Reshaping an antibody against a Sulfobacillus nucleotidyl transferase domain

An arginine in a loop, just ahead of a helix, is the landmark of this site on a polymerase nucleotidyl transferase domain-containing protein from Sulfobacillus. The binder facing it is an antibody Fv. All structures and effects on binding described here come from computer prediction, not from experiments.

Target sequence: MNSKSVEDRVVERIVTHFPAVERIILFGSHARKDARPDSDWDFLIIMPSEERTIRRGIVIRQVARIPGIPMDFLVRTPSEVQDGFPMMANDIVNEGKILYERPH

Starting binder: VH: EVKLLESGGGLVQPGGSQKLSCAASGFTVRSSWMSWVRQAPGKGLEWIGEIIPDSGKTNYTPSLKDKFIISRDNAKNTLYLQMSKVRSEDTALYYCARETDVGFEYWGQGTTLTVSS VL: DIVMTQAAFSNPVTLGTSASISCRSSKSLLESDGSILLYWYLQKPGQSPQLLIYQLSNRFSGVPDRFSSSGSGTDFTLRISRVEAEDVGVYYCAQLAEDTATFGGGTKLEIK

Here is the predicted structure of the unmutated complex.
């Protein structure tokens, strides 16, 4: 039985398989600590990617999802965060919990 | 607020050329996956092609790749569709669309190109 | 290129009853993570297309729960329970699973 938290298990799997990941943020109800038992775990993954937007989550989900736990993975590139997602970035920054940030 | 506004339609002679514009606001075209989609009168939606974030590489429906050129002007935050050797079959309403994690989430209202004889 | 096939018309329905719209793909849309990259759009008369369903069965924000979608890797069905007058329009399935996007030909929902 794995005694690590959901957050720790997700971070470890993503960082191990994608060393270029820059940041992992938990947001939504689990970050606000008002989640119900069947609420989705919502993660934002900031990493370089050449994949089309709708496909980026496929490889992440294969690596990081935990059977029986509903999870959503949103993937953004650093340039997307910098250039054009102010509404999303504001909500995540205000409510989100930074789980991982790449060392410089 | 995300907005897309197409322009540059109108009447074009067969064999002519036309350039359509899609002015964007509320997001950055350079970092967005953008597409052009057309709809001939009484017909369905036809995906023309796309331009990829940052690199600006383009992909097209294979049967259309010799007719259309998709480009962008990042300083004006504007997407373009250049067409050449137009035929009556190119008469259509032309949409631009922005792809997000959920697919084509944002659409403009379209601009009509009419090719007359 | 993946071909998406739809009938041009649904069977006409009475308001308040259910409608079904079918779509077939020439190639499986199933991805390695178990997701199916199948999308449904509605174009109401005189309007731009609007997203209804993404990745097979997820309702887009603001879409009523009377809309649902299911299917296999190649055969897909959009169901509309309790059809309302505002549901009139043309319904398109689409694939975004490869380097090109492809729309079905569209199915017009008709009310008796």
């Amino acid at each position: 039985m794995n005694s690590k938290s959901v957050e720790d298990r997700v971070v470890e799997r993503i960082v191990t398989h994608f060393p270029a990941v820059e940041r992992i943020i938990l947001f939504g109800s689990h970050a606000r600590k008002d989640a119900r038992p069947d609420s989705d775990w919502d993660f934002l993954i900031i990493m370089p990617s050449e994949e089309r937007t709708i496909r980026r989550g496929i490889v992440i989900r294969q690596v990081a999802r935990i059977p029986g736990i509903p999870m959503d993975f949103l993937v953004r590139t650093p340039s997307e965060v910098q250039d054009g997602f102010p509404m999303m970035a504001n909500d995540i920054v205000n409510e989100g919990k930074i789980l991982y940030e790449r060392p410089h | 607020e995300v907005k897309l506004l197409e322009s540059g339609g109108g009447l074009v002679q067969p064999g002519g050329s036309q350039k359509l514009s899609c002015a964007a606001s509320g997001f950055t075209v350079r970092s967005s996956w953008m597409s052009w989609v057309r709809q001939a009168p009484g017909k369905g939606l036809e995906w023309i092609g796309e331009i990829i974030p940052d690199s600006g590489k383009t992909n097209y429906t294979p049967s259309l790749k010799d007719k259309f050129i998709i480009s962008r002007d990042n300083a004006k935050n504007t997407l373009y569709l250049q067409m050449s050797k137009v035929r009556s079959e190119d008469t259509a309403l032309y949409y631009c669309a922005r792809e997000t994690d959920v697919g084509f989430e944002y659409w403009g209202q379209g601009t009509t190109l009419t090719v007359s004889s | 290129d993946i071909v998406m096939t739809q009938a041009a018309f649904s069977n006409p329905v009475t308001l308040g009853t259910s409608a079904s719209i079918s779509c077939r793909s020439s190639k499986s849309l199933l991805e390695s993570d178990g997701s199916i990259l199948l999308y449904w759009y509605l174009q109401k008369p005189g309007q731009s297309p609007q997203l209804l369903i993404y990745q097979l069965s997820n309702r887009f924000s603001g879409v009523p729960d009377r809309f649902s979608s299911s299917g296999s890797g190649t055969d897909f069905t959009l169901r509309i329970s309790r059809v309302e007058a505002e549901d009139v329009g043309v319904y398109y399935c689409a694939q975004l699973a490869e380097d090109t996007a492809t729309f079905g030909g569209g199915t017009k929902l008709e009310i008796k």

The prefixes H: and L: mark the binder's heavy and light chains, each numbered sequentially. Unprefixed residues belong to the target.

The landmark, Arg52, forms salt bridges with H:Glu50 and H:Glu99. The following helix presents Ile54, Arg55, Ile58 and Arg61 to the light chain. Elsewhere, H:Asp101 pairs with Arg76 on a strand, and CDR-H1 rests against Glu80 and Asp83.

Carrying H:Arg98Val + L:Ala101Leu, the binder is now predicted to bind the target more readily. At the base of CDR-H3, the arginine had no stable contact, whereas valine packs against Phe85 in a target loop. A compact hydrocarbon side chain plausibly suits that aromatic ring. Position L:101 in CDR-L3 makes no lasting contact with either side chain, though its contribution cannot be excluded. Both substitutions are carried forward into the best design so far.

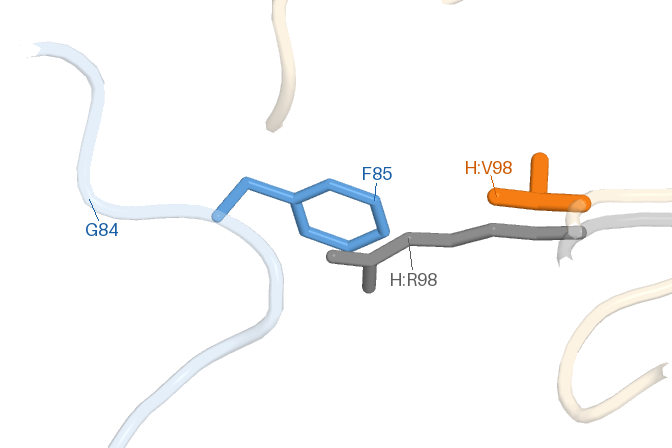
H:Arg98Val beside Gly84 and Phe85, with the old side chain gray, the new one orange and target residues blue. Throughout, dashed lines are the polar contacts of just the one model drawn; the description keeps to bonds found in a majority of the models.

In essence, H:Glu99Asp + L:Asp33Ser pushes predicted binding downward. The shorter acid in CDR-H3 keeps the Arg52 salt bridge but stops packing against Arg52 and Ile54. In CDR-L1, serine gives up the aspartate's salt bridge to Arg61 and backbone hydrogen bond to Arg65, and only grazes Ile58 and Arg61. Losing a charge partner for this basic helix is a likely cost. The pair is dropped.

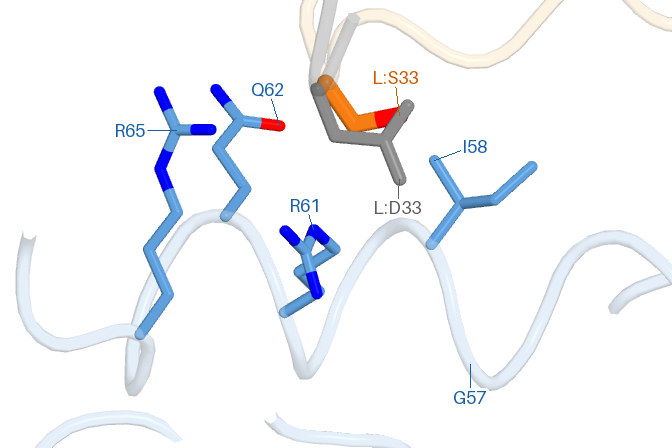
L:Asp33Ser with Ile58, Arg61, Gln62 and Arg65.

Bearing H:Val98Ile + H:Gly103Leu, the binder is expected to bind with about the same strength. Isoleucine meets Phe85 as valine did, and leucine in CDR-H3 packs against Ile54, which glycine only brushed. The light chain gains contacts too, but H:Asp101 slips off Leu74. The added bulk seems tolerated without net benefit, and neither substitution is kept.

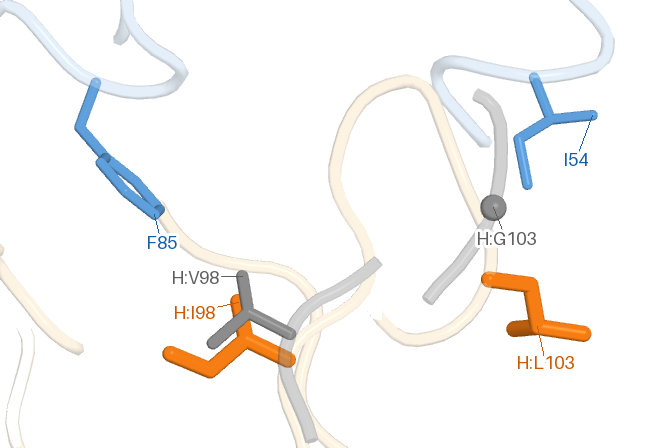
H:Val98Ile + H:Gly103Leu with Ile54 and Phe85.

The predicted affinity of H:Glu99Lys + L:Ser35Lys is severely compromised. No reliable bound arrangement emerges, so the new contacts are unknown. The glutamate paired with Arg52, and the CDR-L1 serine lay at the edge of Ile58. Lysines here would bring positive charge toward an arginine-rich surface, making repulsion a reasonable inference. Both are rejected.

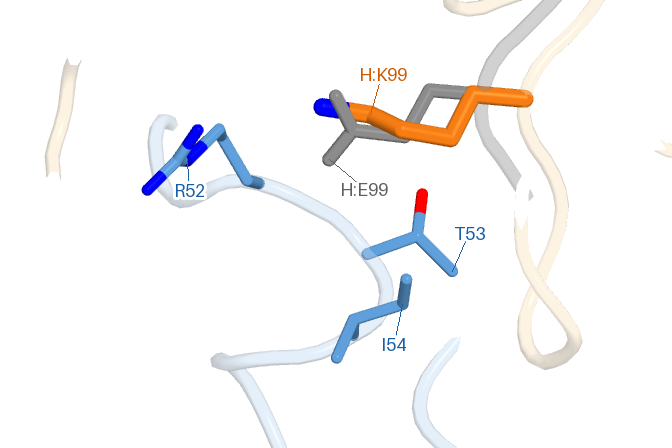
H:Glu99Lys with Arg52, Thr53 and Ile54.

Next to the best design so far, the L:Leu37Phe + L:Ala97Leu variant is predicted to bind about equally well. Phenylalanine in CDR-L1 packs against Ile54, Arg55 and Ile58, where leucine made only glancing contact. In CDR-L3, the hydrogen bond from L:97 to Arg55 survives, as suits a bond made through the backbone. The contacts do not explain why fuller packing brings no gain, and the variant is set aside.

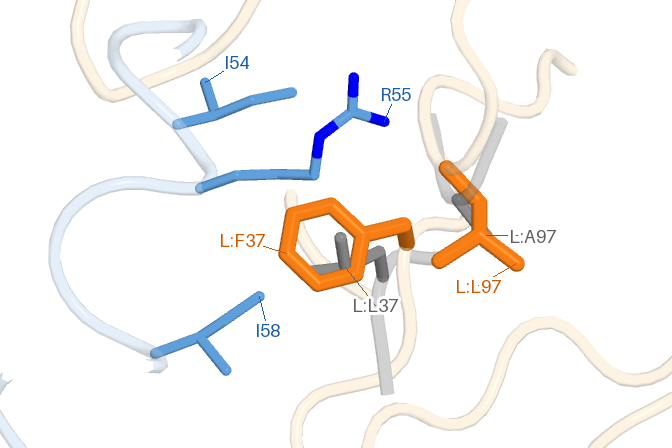
L:Leu37Phe + L:Ala97Leu with Ile54, Arg55 and Ile58.

Once H:Tyr106Gln + L:Glu31Lys is in the sequence, computed affinity is much lower. Glutamine in CDR-H3 loses the tyrosine's packing against Phe85. Lysine in CDR-L1 still reaches Ile58, but puts a like charge where glutamate formed a salt bridge with Arg55. That arginine finds new partners in L:Asp99 and the L:Leu96 backbone, apparently without making up the loss. Either substitution could be responsible, and neither is retained.

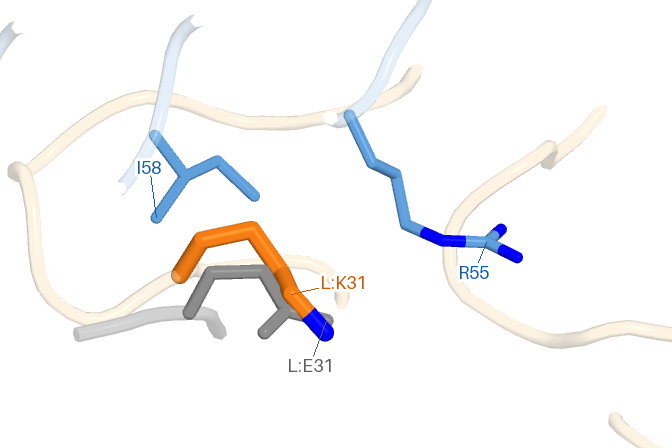
L:Glu31Lys with Arg55 and Ile58.

Carrying H:Glu99Asp + H:Val102Tyr, the binder is predicted to bind much as before. Aspartate again preserves the Arg52 salt bridge while shedding packing, and tyrosine, also in CDR-H3, skims Ile54 just as valine did. Charge therefore seems to matter more than length at H:99, which points to L:Asp33Ser as the likelier cause of the earlier decline. The best design so far stands.

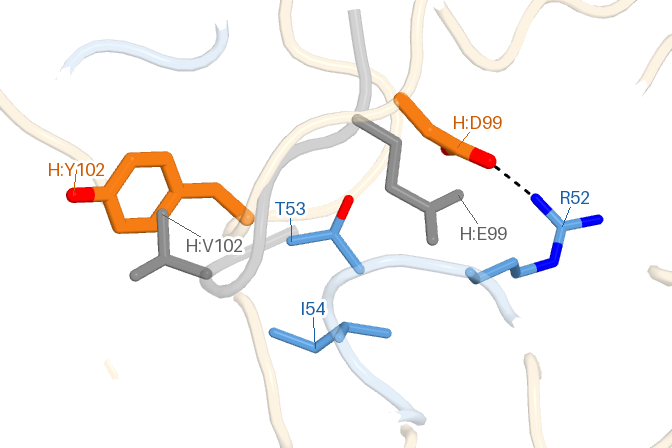
H:Glu99Asp + H:Val102Tyr with Arg52, Thr53 and Ile54.

Overall, H:Asp54Thr + H:Tyr106Arg moves modelled binding downward. In CDR-H2, threonine trades a faint contact with Ser79 for packing and a hydrogen bond with the target's Glu50. Arginine lies against Met87 instead of Phe85. Although H:Val98 and H:Thr100 gain contacts, this variant shares the loss of the tyrosine with the glutamine variant, suggesting that ring-to-ring packing is useful. It is discarded.

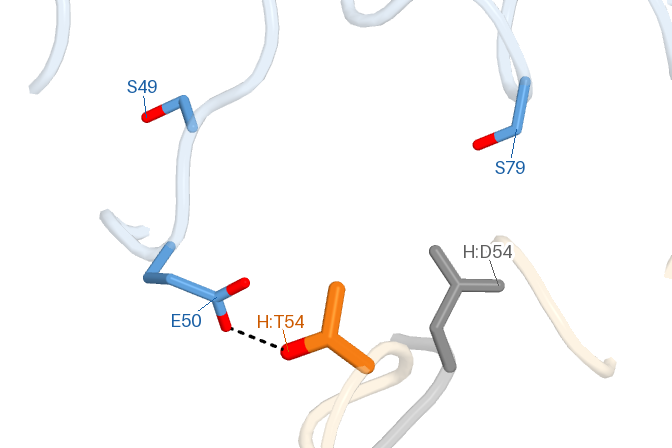
H:Asp54Thr with Ser49, Glu50 and Ser79.

Bearing H:Arg30Lys + H:Ser32Val, both in CDR-H1, the binder is expected to bind less strongly. Arginine formed a salt bridge with Asp83, which lysine fails to hold despite having the same charge. The longer reach and broader hydrogen-bonding group of arginine may be needed. Valine packs against Phe85 more fully than serine, but the pair is a net loss and is dropped.

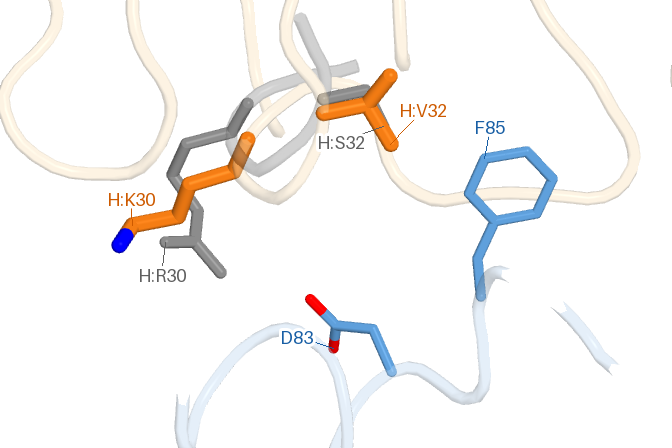
H:Arg30Lys + H:Ser32Val with Asp83 and Phe85.

For H:Ser32Asp + L:Tyr39Ser, predicted affinity is compromised. Aspartate stays at the fringe of Phe85, while neighbouring H:Ser31 loses its hydrogen bond to Asp83. A new negative charge may sit poorly near that acid and a nonpolar ring. Serine at L:39 also gives up the tyrosine's slight contact with Ile54. Neither change goes forward.

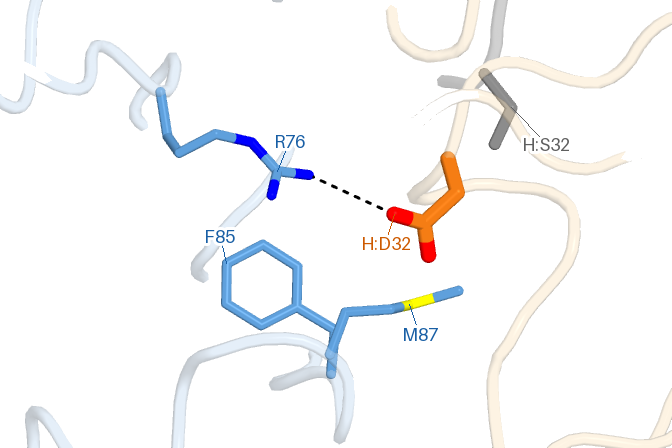
H:Ser32Asp with Arg76, Phe85 and Met87.

Compared with the best design so far, the H:Asp101Gly + L:Glu31Asp variant is predicted to bind far worse. Glycine removes the salt bridge to Arg76 and the packing against Leu74, and may also loosen CDR-H3. Aspartate at L:31 keeps the Arg55 salt bridge, though it no longer packs against Ile58. The missing partner for Arg76 looks like the larger loss. The pair is rejected.

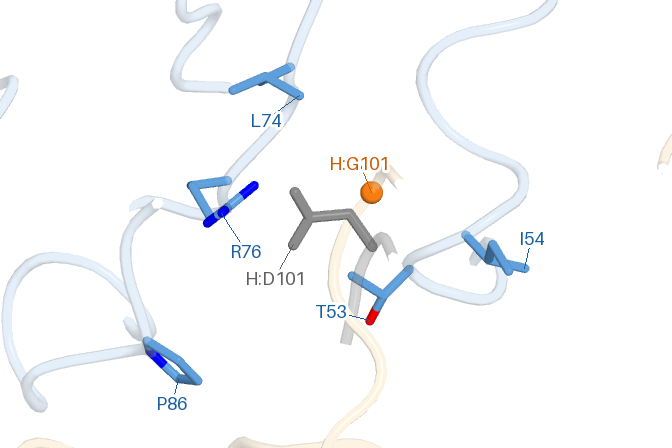
H:Asp101Gly with Thr53, Ile54, Leu74 and Arg76.

With H:Ser32Leu + L:Ser32Gln in place, expected affinity is lower. Both serines made only light contact. Leucine now packs against Phe85, while glutamine in CDR-L1 packs against Ile58 and Gln62 and hydrogen-bonds to the latter. These gains do not explain the decline. Every variant that enlarges H:Ser32 has fared worse, hinting at limited room, though each carries another substitution. Both serines stay.

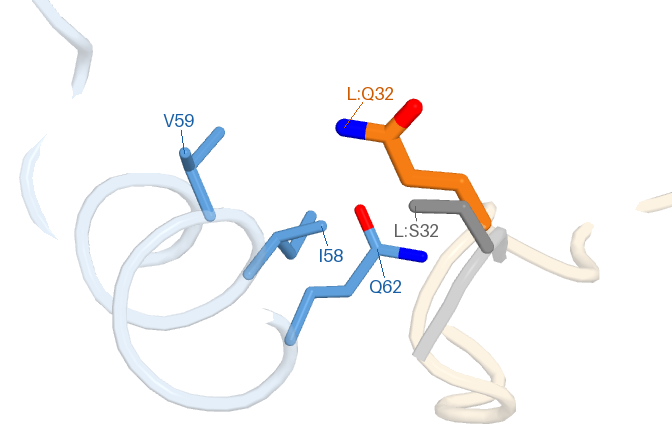
L:Ser32Gln with Ile58, Val59 and Gln62.

Carrying H:Thr100Ile + H:Asp101Leu, the binder is predicted to bind far less readily. Isoleucine in CDR-H3 exchanges threonine's packing against Phe85 and Pro86 for a backbone hydrogen bond to Arg76. Leucine packs against Leu74, Arg76 and Phe85, but cannot offset the arginine's charge. Together with the glycine variant, this suggests that H:101 needs an acid, and that filling the space is not enough. The variant is discarded.

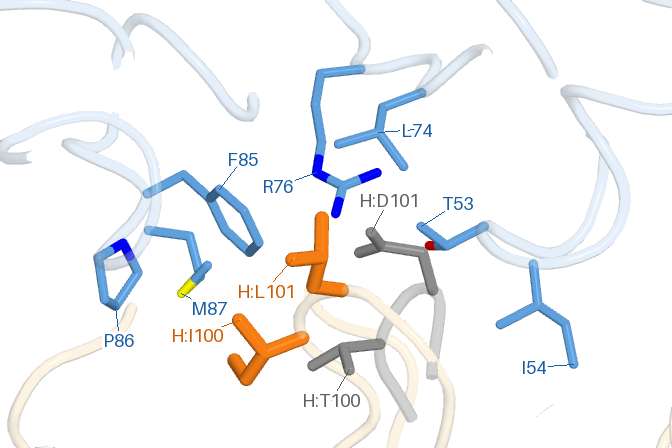
H:Thr100Ile + H:Asp101Leu with Leu74, Arg76, Phe85 and Pro86.

In sum, H:Phe27Ile + L:Glu31Trp pushes computed binding downward. Isoleucine in CDR-H1 maintains contact with Phe85, although without an aromatic ring. Tryptophan lies against Arg55 and Ile58, and the L:Leu96 backbone gains a hydrogen bond to Arg55, but the glutamate's salt bridge is gone. Packing may again be a poor replacement for charge pairing. Neither substitution is kept.

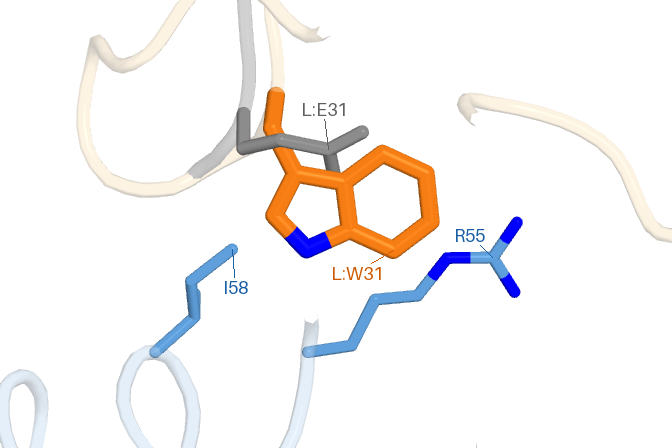
L:Glu31Trp with Arg55 and Ile58.

Bearing H:Val102Ile + L:Leu37Arg, the binder is expected to bind much less strongly. Isoleucine, like valine, hardly reaches Ile54. Arginine hydrogen-bonds to the Ile54 backbone and packs against Ile58, but brings positive charge onto a nonpolar patch beside Arg55. Since variants with tyrosine at H:102 or phenylalanine at L:37 held level, that charge is the likelier problem. The pair is dropped.

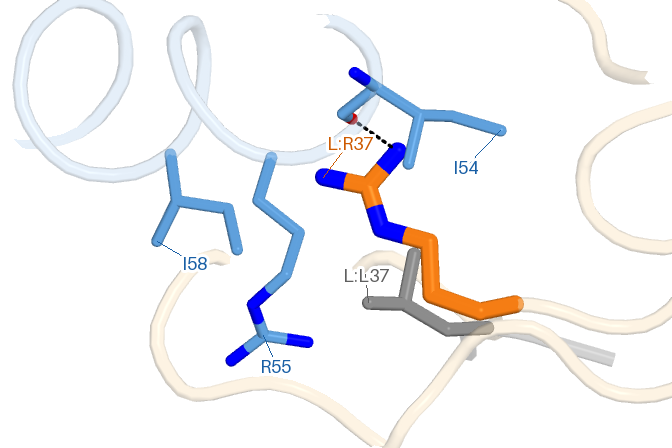
L:Leu37Arg with Ile54, Arg55 and Ile58.

The modelled affinity of H:Thr28Arg + L:Asp33Ile is compromised. In CDR-H1, arginine packs against Asp83 as threonine did, without forming a salt bridge. Isoleucine lies against Ile58 and Gln62 but abandons Arg61 and Arg65, and H:Trp33 loses contact with Glu51. The result echoes the serine variant and supports a role for the acid at L:33. Both substitutions are rejected.

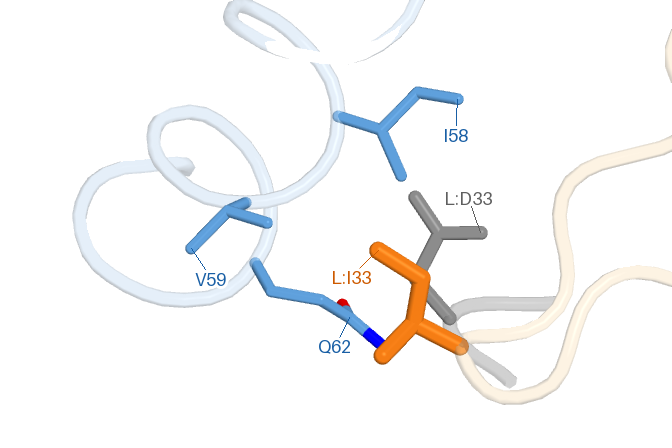
L:Asp33Ile with Ile58, Val59 and Gln62, the old binder overlaid on the new pose.

Next to the best design so far, the H:Thr28Asn + L:Tyr39Val variant is predicted to bind better. Asparagine keeps the packing against Asp83 and adds a hydrogen bond, its amide being a good donor for a carboxylate. Valine has no stable target contact, but L:Leu37 now packs against Ile54, L:Leu96 against Arg52 and H:Ser31 against Ser79, while H:Asp101 leaves Leu74. Shrinking L:39 may let its neighbours settle, but the serine variant fared worse, so size alone is no explanation. Both substitutions are kept, and the credit cannot be divided.

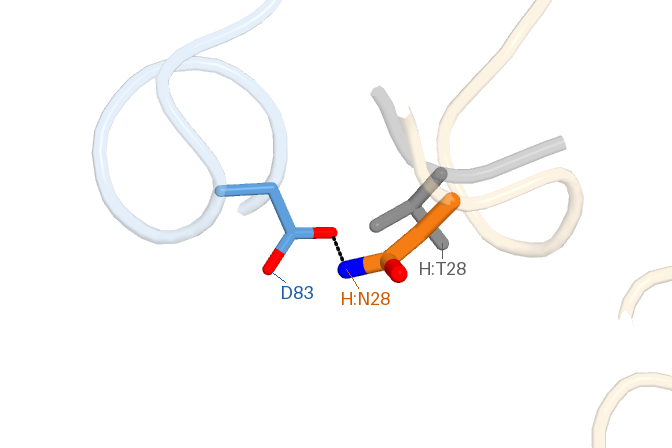
H:Thr28Asn with Asp83.

The best design overall combines H:Thr28Asn + H:Arg98Val + L:Tyr39Val + L:Ala101Leu. It is predicted to bind far better than the starting antibody, with a confidently modelled interface in which L:Leu101 also packs against Arg52.

Final binder: VH: EVKLLESGGGLVQPGGSQKLSCAASGFNVRSSWMSWVRQAPGKGLEWIGEIIPDSGKTNYTPSLKDKFIISRDNAKNTLYLQMSKVRSEDTALYYCAVETDVGFEYWGQGTTLTVSS VL: DIVMTQAAFSNPVTLGTSASISCRSSKSLLESDGSILLVWYLQKPGQSPQLLIYQLSNRFSGVPDRFSSSGSGTDFTLRISRVEAEDVGVYYCAQLAEDTLTFGGGTKLEIK

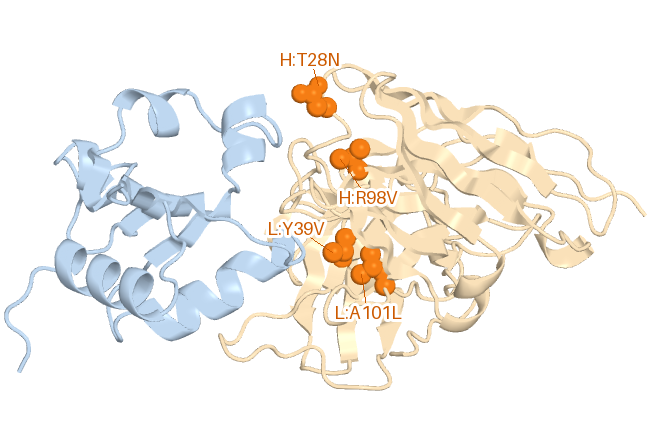
The whole final complex, with the target pale blue, the binder pale orange and side chains that differ from the start as orange spheres.

Against this target, the predictions favor acids facing the arginines: H:Glu50 and H:Glu99 for Arg52, H:Asp101 for Arg76, L:Glu31 for Arg55 and L:Asp33 for Arg61. Aspartate appears acceptable at H:99. The target's Asp83 calls for the opposite chemistry, supplied by H:Arg30 and the hydrogen-bond donors H:Asn28 and H:Ser31.

They also favor nonpolar surroundings for Phe85, with valine or isoleucine at H:98 and the rings of H:Phe27 and H:Tyr106. The helix face at Ile54 and Ile58 suits hydrophobic side chains such as L:Leu96 and leucine or phenylalanine at L:37, though extra bulk there brings no predicted gain.

Because the substitutions were tested in pairs, each preference remains an inference. The predictions argue against positive charge near Arg52 and Arg55, against trading a salt bridge for packing, and, more tentatively, against enlarging H:Ser32.